The starting design is an antibody Fv, a pair of heavy and light variable domains, directed at the bacterial ribonuclease VapC.

Target sequence: MILCDTNILIEFYRGRADVIETLSAVGVSGLAVSVITVGELYFGARDKREMKTLRENLSLLRQLPIDKEISRLHLELLEKYSLSHRLNIPDALIAATALHYSIPLYTLNVKDFHYISGLDLYK

Starting design: VH: QVQLVQSGAEVKKPGASVKVSCKASGYSLTDLPMNWMRQAPGQGLEWMGWIWQFLKLITYADKFQGRVTFTLDTSISTAYMELSRLRSDDTAVYYCARRKEEGDGFGYWGQGTLVTVSS VL: DVVMTQSPLSLPVTLGQPASISCRSSQSVVFLFGVDVLHWYLQKPGQSPQLLIYLVSNRFSGVPDRFSGSGSGTDFTLKISRVEAEDVGVYYCMQSTDGTRTFGQGTKLEIK

In silico complex, binder last:
């Protein structure tokens, strides 16, 4: 299973072929998103049609909630990395989700995550 | 330049196993899946599955589940496909293939390895 | 299992004439956000297969513009606007929508 960050889904939607091949090779059953990514995509929707498209397609993926352990872990990540690397809250929650489930994070923003100890990044 | 170079032709008896190698050069063995296909004489292409070491995932096509094993040796940049309990209908050319780093579909193919299963 | 059905299975064509190959899937090959994950390959006599078209309509590097792909959902078409001698071989469609891949049975293109 692989956790897709928000920019991966944006680039998929824009038709980036290497992202499309990666996600289709893994298959829907192996793809996960954080509820934070779902929220970011919903917030960026321009109209009801786009919101409906997002809801329908994201419902096919495993949506990982923020539970007590992810909540605790993201605070630990912020305490460790917010001042030194400017780790922000959405990225900390996404990273905490990947760490909690012990799954790789697929991201195009490697520099935003590479310093997080124990986090496997797929580029 | 990316190349996939496969091991030579093999003749096997029914019930034996075969292990086909695919050496990759100019390309990461682990970051993208290595796919295996076969083609019986006069027949079409058949996907056997893939191994994706970075994600620690292996998928075998249902037809080959339990008889095929995919492995990698990253120290020599080589992928392996082993097919056990061979039957005469396993006679085929076996291919390794993978996508180009920027793109989709199988842009790189090995030259094929003929495996003949006969008594 | 997704079954890919090609038509015709044998396609004799006069040099310089157009050719058209159909590929139909037993179920939708649409992946997320309406993306059809369908590819086309050519296997020339005595050679390994080579990628022609990826994601329905994108020509792979080095593929002439006389090759084009179209379609959506379950029905896809490969067209050659003017067949040349080097186009002889067997054409395969392949779906790769959900972790697995399925080839069509192939279409043998020959010069008559």
């Amino acid at each position: 299973m692989i956790l897709c960050d928000t920019n991966i889904l944006i680039e998929f939607y824009r038709g980036r072929a290497d992202v499309i091949e990666t996600l289709s090779a893994v298959g829907v059953s192996g793809l996960a998103v954080s509820v934070i990514t779902v929220g970011e995509l919903y917030f960026g929707a321009r109209d009801k049609r786009e919101m409906k498209t997002l809801r329908e397609n994201l419902s096919l993926l495993r949506q990982l909630p923020i539970d007590k352990e992810i909540s605790r872990l993201h605070l630990e990540l912020l305490e460790k990395y917010s001042l030194s690397h400017r780790l922000n809250i959405p990225d900390a929650l996404i990273a905490a989700t990947a760490l909690h489930y012990s799954i790789p994070l697929y991201t195009l923003n490697v520099k935003d995550f590479h310093y997080i100890s124990g986090l496997d990044l797929y580029k | 330049q990316v190349q996939l170079v496969q091991s030579g032709a093999e003749v096997k008896k029914p019930g034996a196993s075969v292990k086909v190698s695919c050496k990759a050069s100019g390309y990461s063995l682990t970051d993208l899946p290595m796919n295996w296909m076969r083609q019986a004489p006069g027949q079409g292409l058949e996907w056997m599955g893939w191994i994706w070491q970075f994600l620690k995932l292996i998928t075998y096509a249902d037809k080959f589940q339990g008889r095929v094993t995919f492995t990698l040796d990253t120290s020599i940049s080589t992928a392996y496909m082993e097919l056990s309990r061979l039957r005469s209908d396993d006679t085929a050319v076996y291919y390794c293939a993978r996508r180009k780093e920027e793109g989709d579909g199988f842009g790189y193919w090995g030259q094929g390895t003929l495996v003949t299963v006969s008594s | 299992d997704v079954v890919m059905t090609q038509s015709p299975l044998s396609l004799p064509v006069t040099l310089g004439q157009p050719a058209s190959i159909s590929c139909r899937s037993s179920q939708s090959v649409v992946f997320l956000f309406g993306v059809d994950v369908l590819h086309w390959y050519l296997q020339k006599p005595g050679q390994s297969p080579q990628l022609l078209i990826y994601l329905v309509s994108n020509r792979f590097s080095g593929v002439p513009d006389r090759f084009s792909g179209s379609g959506s959902g379950t029905d896809f078409t490969l067209k050659i606007s003017r067949v040349e001698a080097e186009d002889v071989g067997v054409y395969y469609c392949m779906q790769s929508t959900d972790g697995t891949r399925t080839f069509g049975q192939g279409t043998k293109l020959e010069i008559k």

Binder residues carry the prefix H: or L: for the heavy or light chain, and target residues have none. Numbering runs sequentially along each chain and follows no antibody scheme. Every structure and effect described here is computed, and none is measured.

The light chain's first loop, CDR-L1, lays L:Phe31, L:Leu32 and L:Phe33 on a largely hydrophobic, helical surface around the target's Phe12. CDR-L2, CDR-L3 and CDR-H3 line the stretch from Ala17 to Val28, where L:Arg101 forms a salt bridge with Glu21. CDR-H2 reaches across to Pro104 and Tyr122. Each variant is compared with the baseline, the best design up to that point.

## Variant 1: L:Leu32Gly and L:Phe33Ala

For this binder, L:Leu32Gly with L:Phe33Ala is predicted to hinder binding severely. In the baseline, the leucine touches Phe12, Leu60 and Leu61, while the phenylalanine lies against Phe12, Tyr13, Thr53, Leu54 and Asn57. The variant cannot be placed reliably on the target. Lost hydrophobic surface is the likely cause, though neither replacement is tested alone.

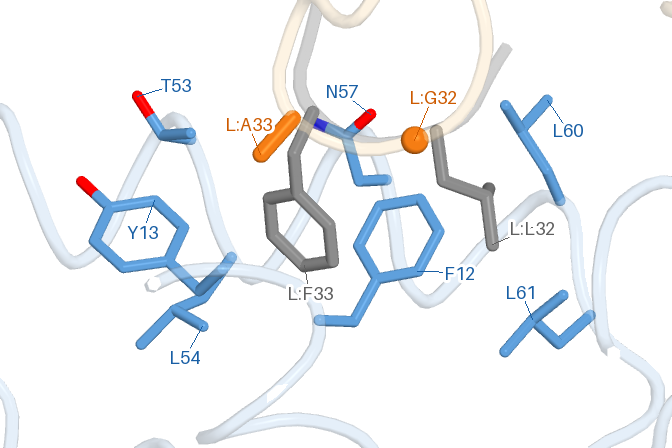
L:Leu32Gly and L:Phe33Ala are laid onto the baseline pose near Phe12, Tyr13 and Leu60, with old side chains gray, new ones orange and target residues blue. Here and below, any dashes link polar atoms that lie close in one sampled model; only those that persist from model to model count as bonds in the text.

## Variant 2: L:Ser96Asp

When L:Ser96Asp is introduced, the modelled complex is far weaker. This CDR-L3 serine only grazes Glu21 and Ser24, yet with aspartate no dependable pose emerges. A negative charge so close to Glu21 probably repels it.

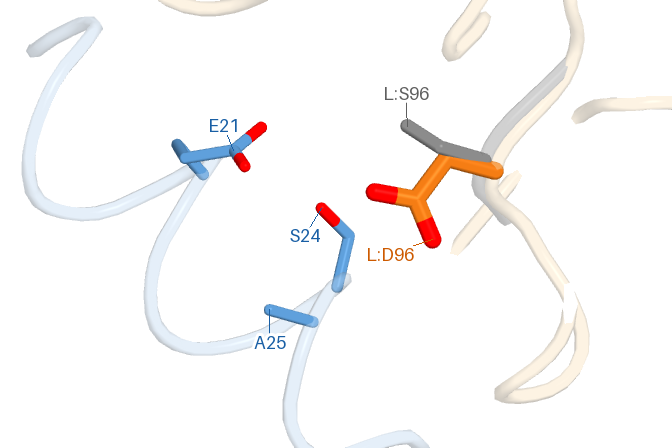
L:Ser96Asp is laid onto the baseline pose beside Glu21, Ser24 and Ala25.

## Variant 3: H:Phe54Ala

In a word, the prediction for H:Phe54Ala is better. The CDR-H2 phenylalanine rests on Pro104, Leu121 and Tyr122. Alanine keeps only Tyr122, but neighbouring H:Leu55 now reaches that tyrosine too, suggesting that a smaller residue lets the loop settle more comfortably. This variant becomes the baseline.

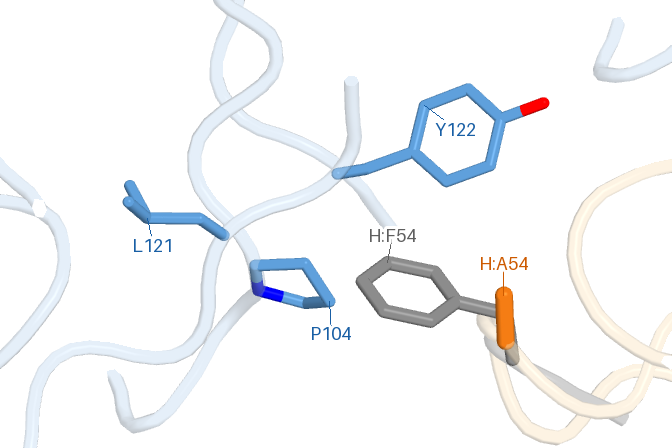
H:Phe54Ala is shown with Pro104, Leu121 and Tyr122.

## Variant 4: H:Arg99Tyr

In the H:Arg99Tyr variant, predicted binding is much weaker than in the baseline. The CDR-H3 arginine lies along Asp18 and Glu21 and hydrogen-bonds to Thr22, whereas tyrosine merely brushes Glu21 and Ala25. This acidic patch appears to suit a flexible, positive side chain better than a neutral ring.

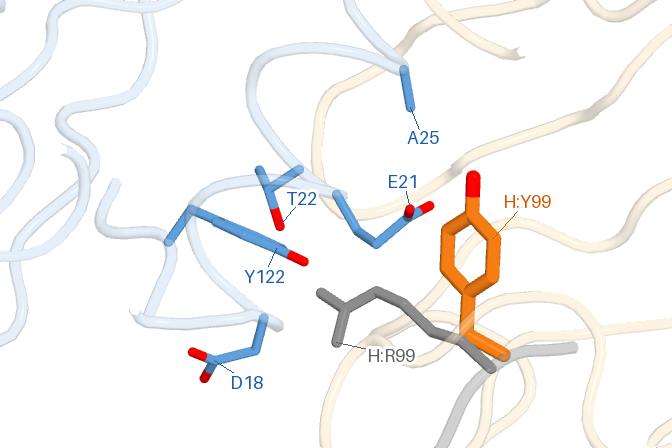
H:Arg99Tyr is shown with Asp18, Glu21, Thr22 and Ala25.

## Variant 5: L:Thr97Leu

For this binder, L:Thr97Leu is predicted to help binding. Both residues make only glancing contact with Ser24, so the benefit may come from a shift in CDR-L3. L:Asp98 gains contact with Gly27, and L:Gly99 gains a backbone hydrogen bond with Ala25, while L:Val37 and L:Ser96 give up interactions with Ser24. The replacement is carried forward.

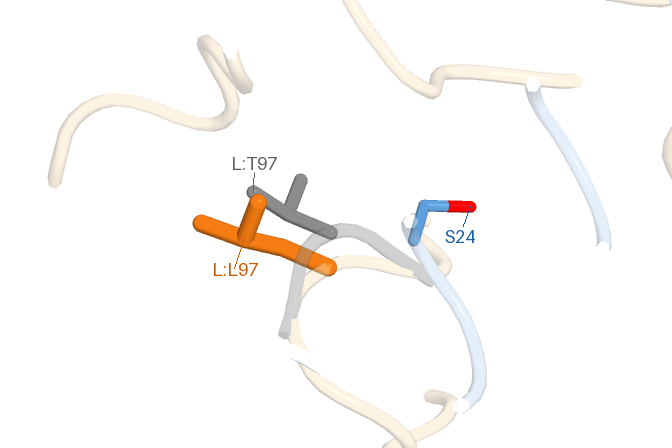
L:Thr97Leu is shown beside Ser24.

## Variant 6: L:Phe31His

When L:Phe31His is introduced, the complex is expected to be far weaker. Phenylalanine sits among Phe12, Leu23, Ser24 and Val28, and the histidine variant finds no convincing position on the target. A polar ring seems a poor substitute on this mostly nonpolar surface.

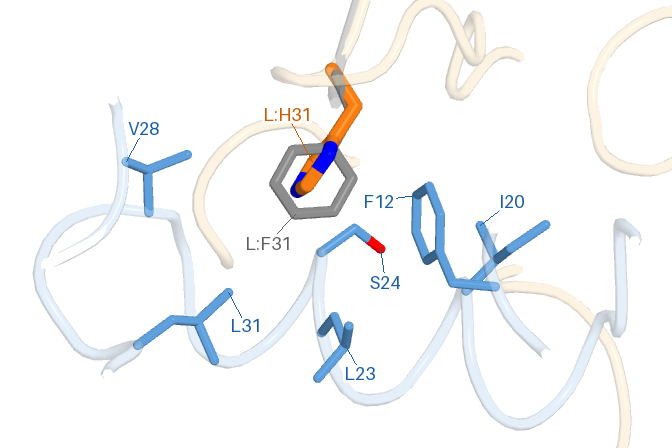
L:Phe31His is laid onto the baseline pose among Phe12, Leu23, Ser24 and Val28.

## Variant 7: H:Leu32Phe and H:Ala54Arg

Summed up briefly, H:Leu32Phe with H:Ala54Arg is predicted to be much worse. The CDR-H1 position loses its faint contact with Tyr122, while arginine touches that tyrosine as alanine does. The hydrogen bonds from H:Asp31 to Tyr122 and from H:Arg99 to Thr22 disappear, and Ala25 meets H:Trp50 in place of H:Trp52. Added bulk may displace the heavy chain, but either replacement could be responsible.

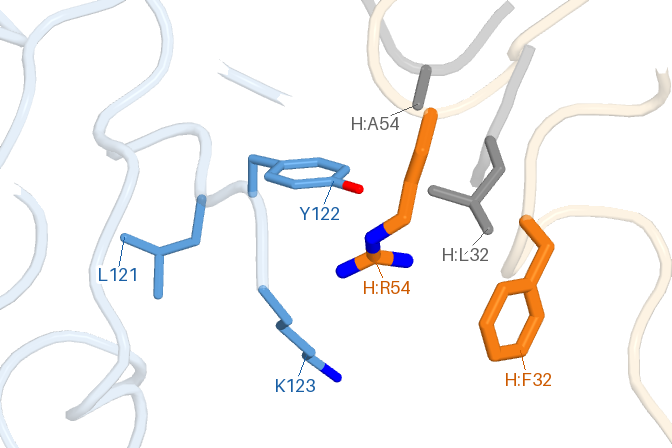
H:Leu32Phe and H:Ala54Arg are shown with Leu121, Tyr122 and Lys123.

## Variant 8: H:Trp52Gly and L:Phe33Ile

In the variant with H:Trp52Gly and L:Phe33Ile, computed binding is far weaker than in the baseline. The CDR-H2 tryptophan spans Thr22, Ala25, Val26 and Tyr122, while the phenylalanine covers the patch around Phe12 and Tyr13. Without these rings there is no trustworthy pose, presumably because two separate areas lose packing at once. Their shares of the loss cannot be separated.

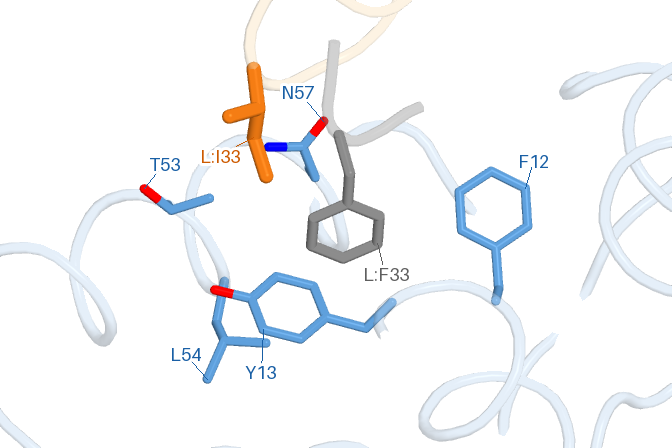
L:Phe33Ile is laid onto the baseline pose near Phe12, Tyr13, Leu54 and Asn57.

## Variant 9: H:Glu101Asp

For this binder, H:Glu101Asp is predicted to be roughly binding-neutral. Either acid at this CDR-H3 position hardly reaches Asp18, so shortening the side chain while keeping its charge probably disturbs little. The baseline keeps glutamate.

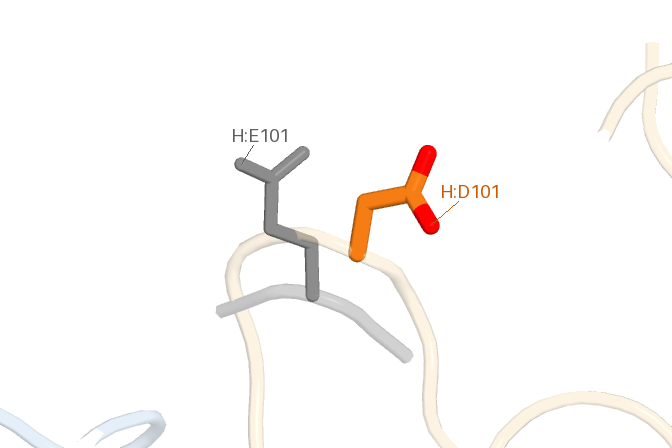
H:Glu101Asp is shown with no target residue close enough to draw.

## Variant 10: L:Phe33Thr

When L:Phe33Thr is introduced, the modelled complex is much weaker. Threonine retains the backbone hydrogen bond to Asn57 and also bonds to it through its side chain. However, it loses Phe12, Tyr13, Thr53 and Leu54, and adjacent L:Leu32 lets go of Val28 and Leu61. The new polar contact apparently cannot repay the lost packing.

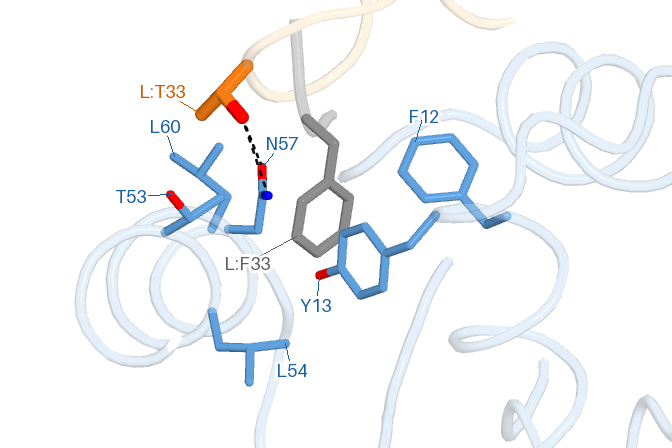
L:Phe33Thr is shown with Phe12, Tyr13, Thr53, Leu54 and Asn57.

## Variant 11: H:Ala54Asp

The one-word prediction for H:Ala54Asp is worse. Aspartate rests on Tyr122 just as alanine does, so the contacts do not explain the drop. One possibility is the cost of drawing a charge away from water without giving it a partner.

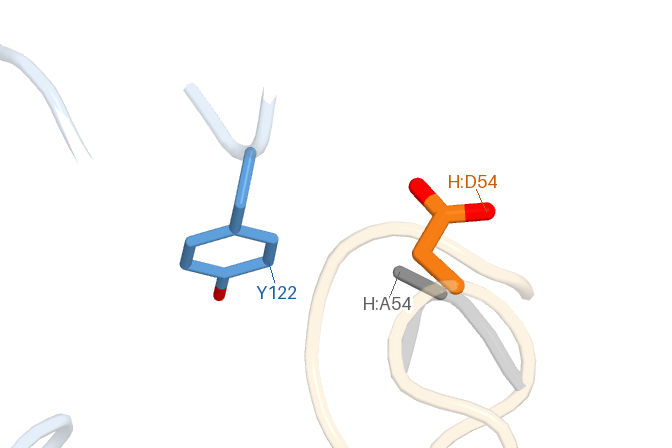
H:Ala54Asp is shown beside Tyr122.

## Variant 12: L:Leu55Gln and L:Leu97Ile

In the variant with L:Leu55Gln and L:Leu97Ile, predicted binding is far weaker than in the baseline. In CDR-L2, leucine covers Ala17 and Ile20, but glutamine keeps only Ile20. In CDR-L3, isoleucine skims Ser24 as leucine does. A polar amide on a nonpolar patch is a plausible cause, although isoleucine's branching near the backbone could also alter its loop.

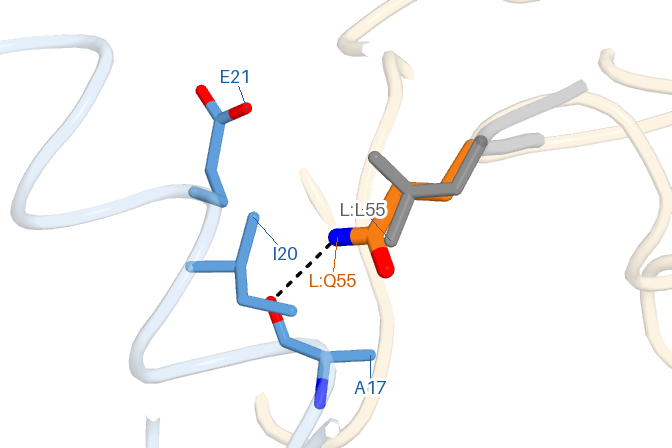
L:Leu55Gln is shown with Ala17, Ile20 and Glu21.

## Variant 13: L:Phe33Tyr

For this binder, L:Phe33Tyr is expected to hinder binding greatly. Tyrosine holds on to Phe12, Tyr13 and Asn57 but loses Thr53 and Leu54, and a new salt bridge between H:Arg99 and Glu21 does not compensate. The added hydroxyl may keep the ring from seating fully, which would make even this conservative replacement costly.

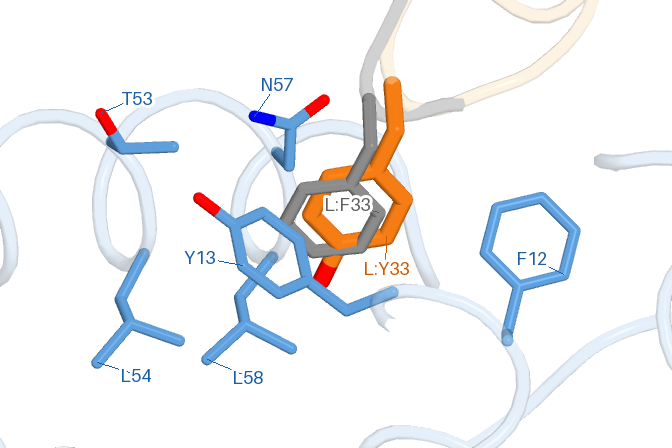
L:Phe33Tyr is shown with Phe12, Tyr13, Thr53, Leu54 and Asn57.

## Variant 14: H:Leu57Met and H:Asp104Ala

When H:Leu57Met and H:Asp104Ala are introduced, the modelled complex is tighter. In CDR-H2, leucine has no lasting target contact, whereas methionine reaches Val26. In CDR-H3, alanine still touches Glu21 but no longer sets a negative charge beside it. L:Ser96 also regains its backbone hydrogen bond to Ser24. Extra packing, reduced repulsion or both could explain the gain, and the pair enters the baseline together.

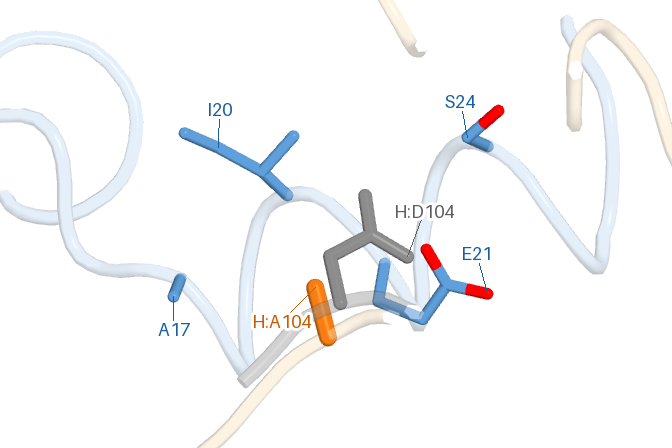
H:Asp104Ala is shown with Ala17, Ile20, Glu21 and Ser24.

## Variant 15: L:Phe31Ser

In the L:Phe31Ser variant, computed binding is weaker than in the baseline. Serine loses Leu23 and Val28 and scarcely meets Phe12 and Ser24. Elsewhere, L:Val37 picks up Ser24 and L:His39 hydrogen-bonds to Glu21, while L:Ser96 loses its bond to Ser24. As with histidine, the likely problem is the missing hydrophobic ring.

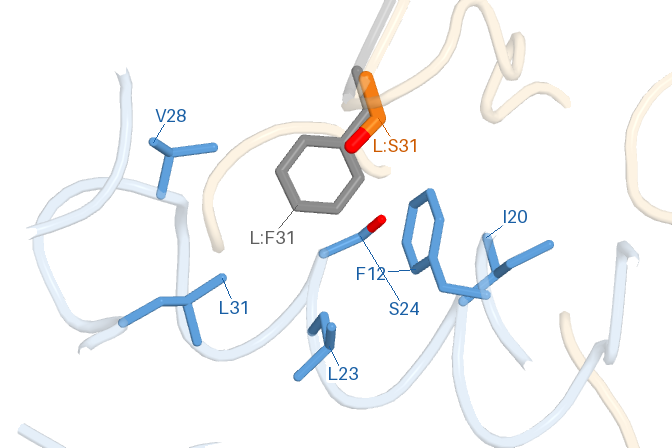
L:Phe31Ser is shown among Phe12, Leu23, Ser24 and Val28.

## Variant 16: H:Gly105Leu

Put briefly, H:Gly105Leu is predicted to be about neutral. The CDR-H3 glycine is only just in touch with Glu21, and leucine makes a backbone hydrogen bond to it. In exchange, Glu21 loses its contact with H:Ala104 and its salt bridge with L:Arg101, and L:Ser96 no longer bonds to Ser24. The gain and losses seem to cancel, and glycine stays.

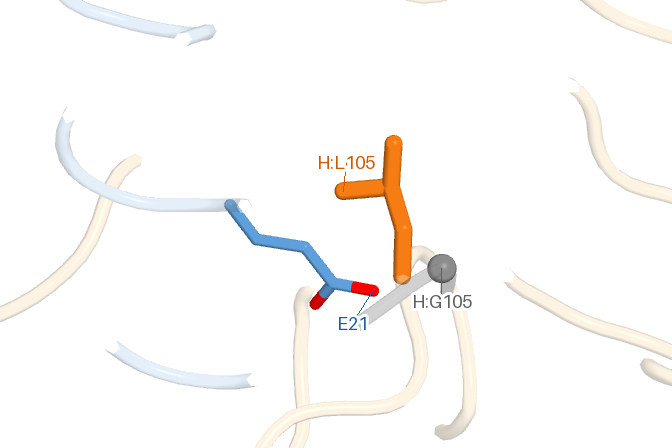
H:Gly105Leu is shown beside Glu21.

## Variant 17: H:Trp52Gln

For this binder, H:Trp52Gln is predicted to hinder binding. Glutamine touches and hydrogen-bonds to Tyr122 but gives up the tryptophan's contacts with Thr22, Ala25 and Val26. The hydrogen bonds from H:Asp31 to Tyr122 and from L:Ser96 to Ser24 also go, as does the contact of L:Asp98 with Gly27. A broad ring appears better able to bridge the target's helix and strand.

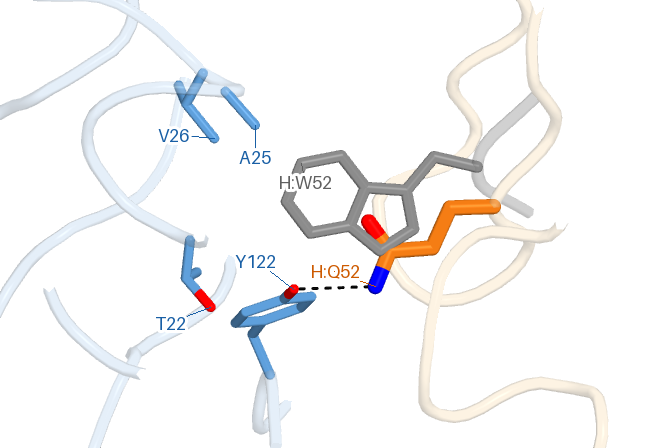
H:Trp52Gln is shown with Thr22, Ala25, Val26 and Tyr122.

## What the predictions favor

The best design of the series carries H:Phe54Ala, H:Leu57Met, H:Asp104Ala and L:Thr97Leu. It is predicted to bind far better than the start, and its interface is modelled with confidence.

Final design: VH: QVQLVQSGAEVKKPGASVKVSCKASGYSLTDLPMNWMRQAPGQGLEWMGWIWQALKMITYADKFQGRVTFTLDTSISTAYMELSRLRSDDTAVYYCARRKEEGAGFGYWGQGTLVTVSS VL: DVVMTQSPLSLPVTLGQPASISCRSSQSVVFLFGVDVLHWYLQKPGQSPQLLIYLVSNRFSGVPDRFSGSGSGTDFTLKISRVEAEDVGVYYCMQSLDGTRTFGQGTKLEIK

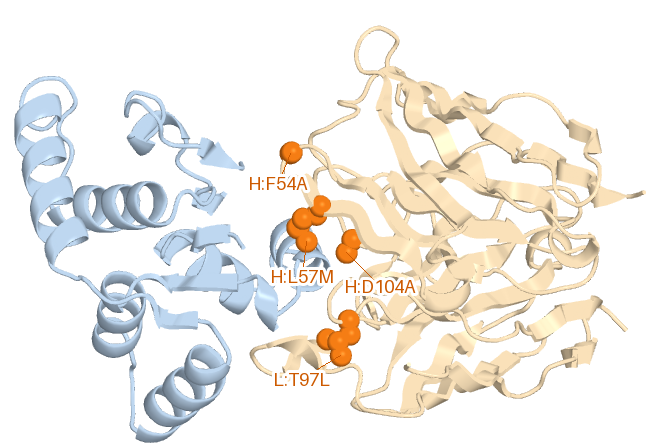
The whole final complex is shown with the target pale blue, the binder pale orange and the side chains that differ from the start as orange spheres.

The predictions favor hydrophobic cover for the surface around the target's Phe12, with phenylalanine at both L:31 and L:33 and leucine between them. Polar replacements for either ring fare poorly, even tyrosine at L:33. On the heavy chain, they favor tryptophan at H:52 to bridge Val26 and Tyr122, with a small, uncharged residue at H:54.

Near the acidic Asp18 and Glu21, the preferred design keeps arginine at H:99 and a small, neutral residue at L:96. Leucine is favored over threonine at L:97, probably through its effect on the loop. Methionine at H:57 and alanine at H:104 are supported only as a pair, and the case for leucine at L:32 and L:55 also rests on paired replacements.

The changes to avoid, by these predictions, are adding negative charge beside Glu21, putting bulk or charge at H:54, and trading a well-seated aromatic ring for a new hydrogen bond.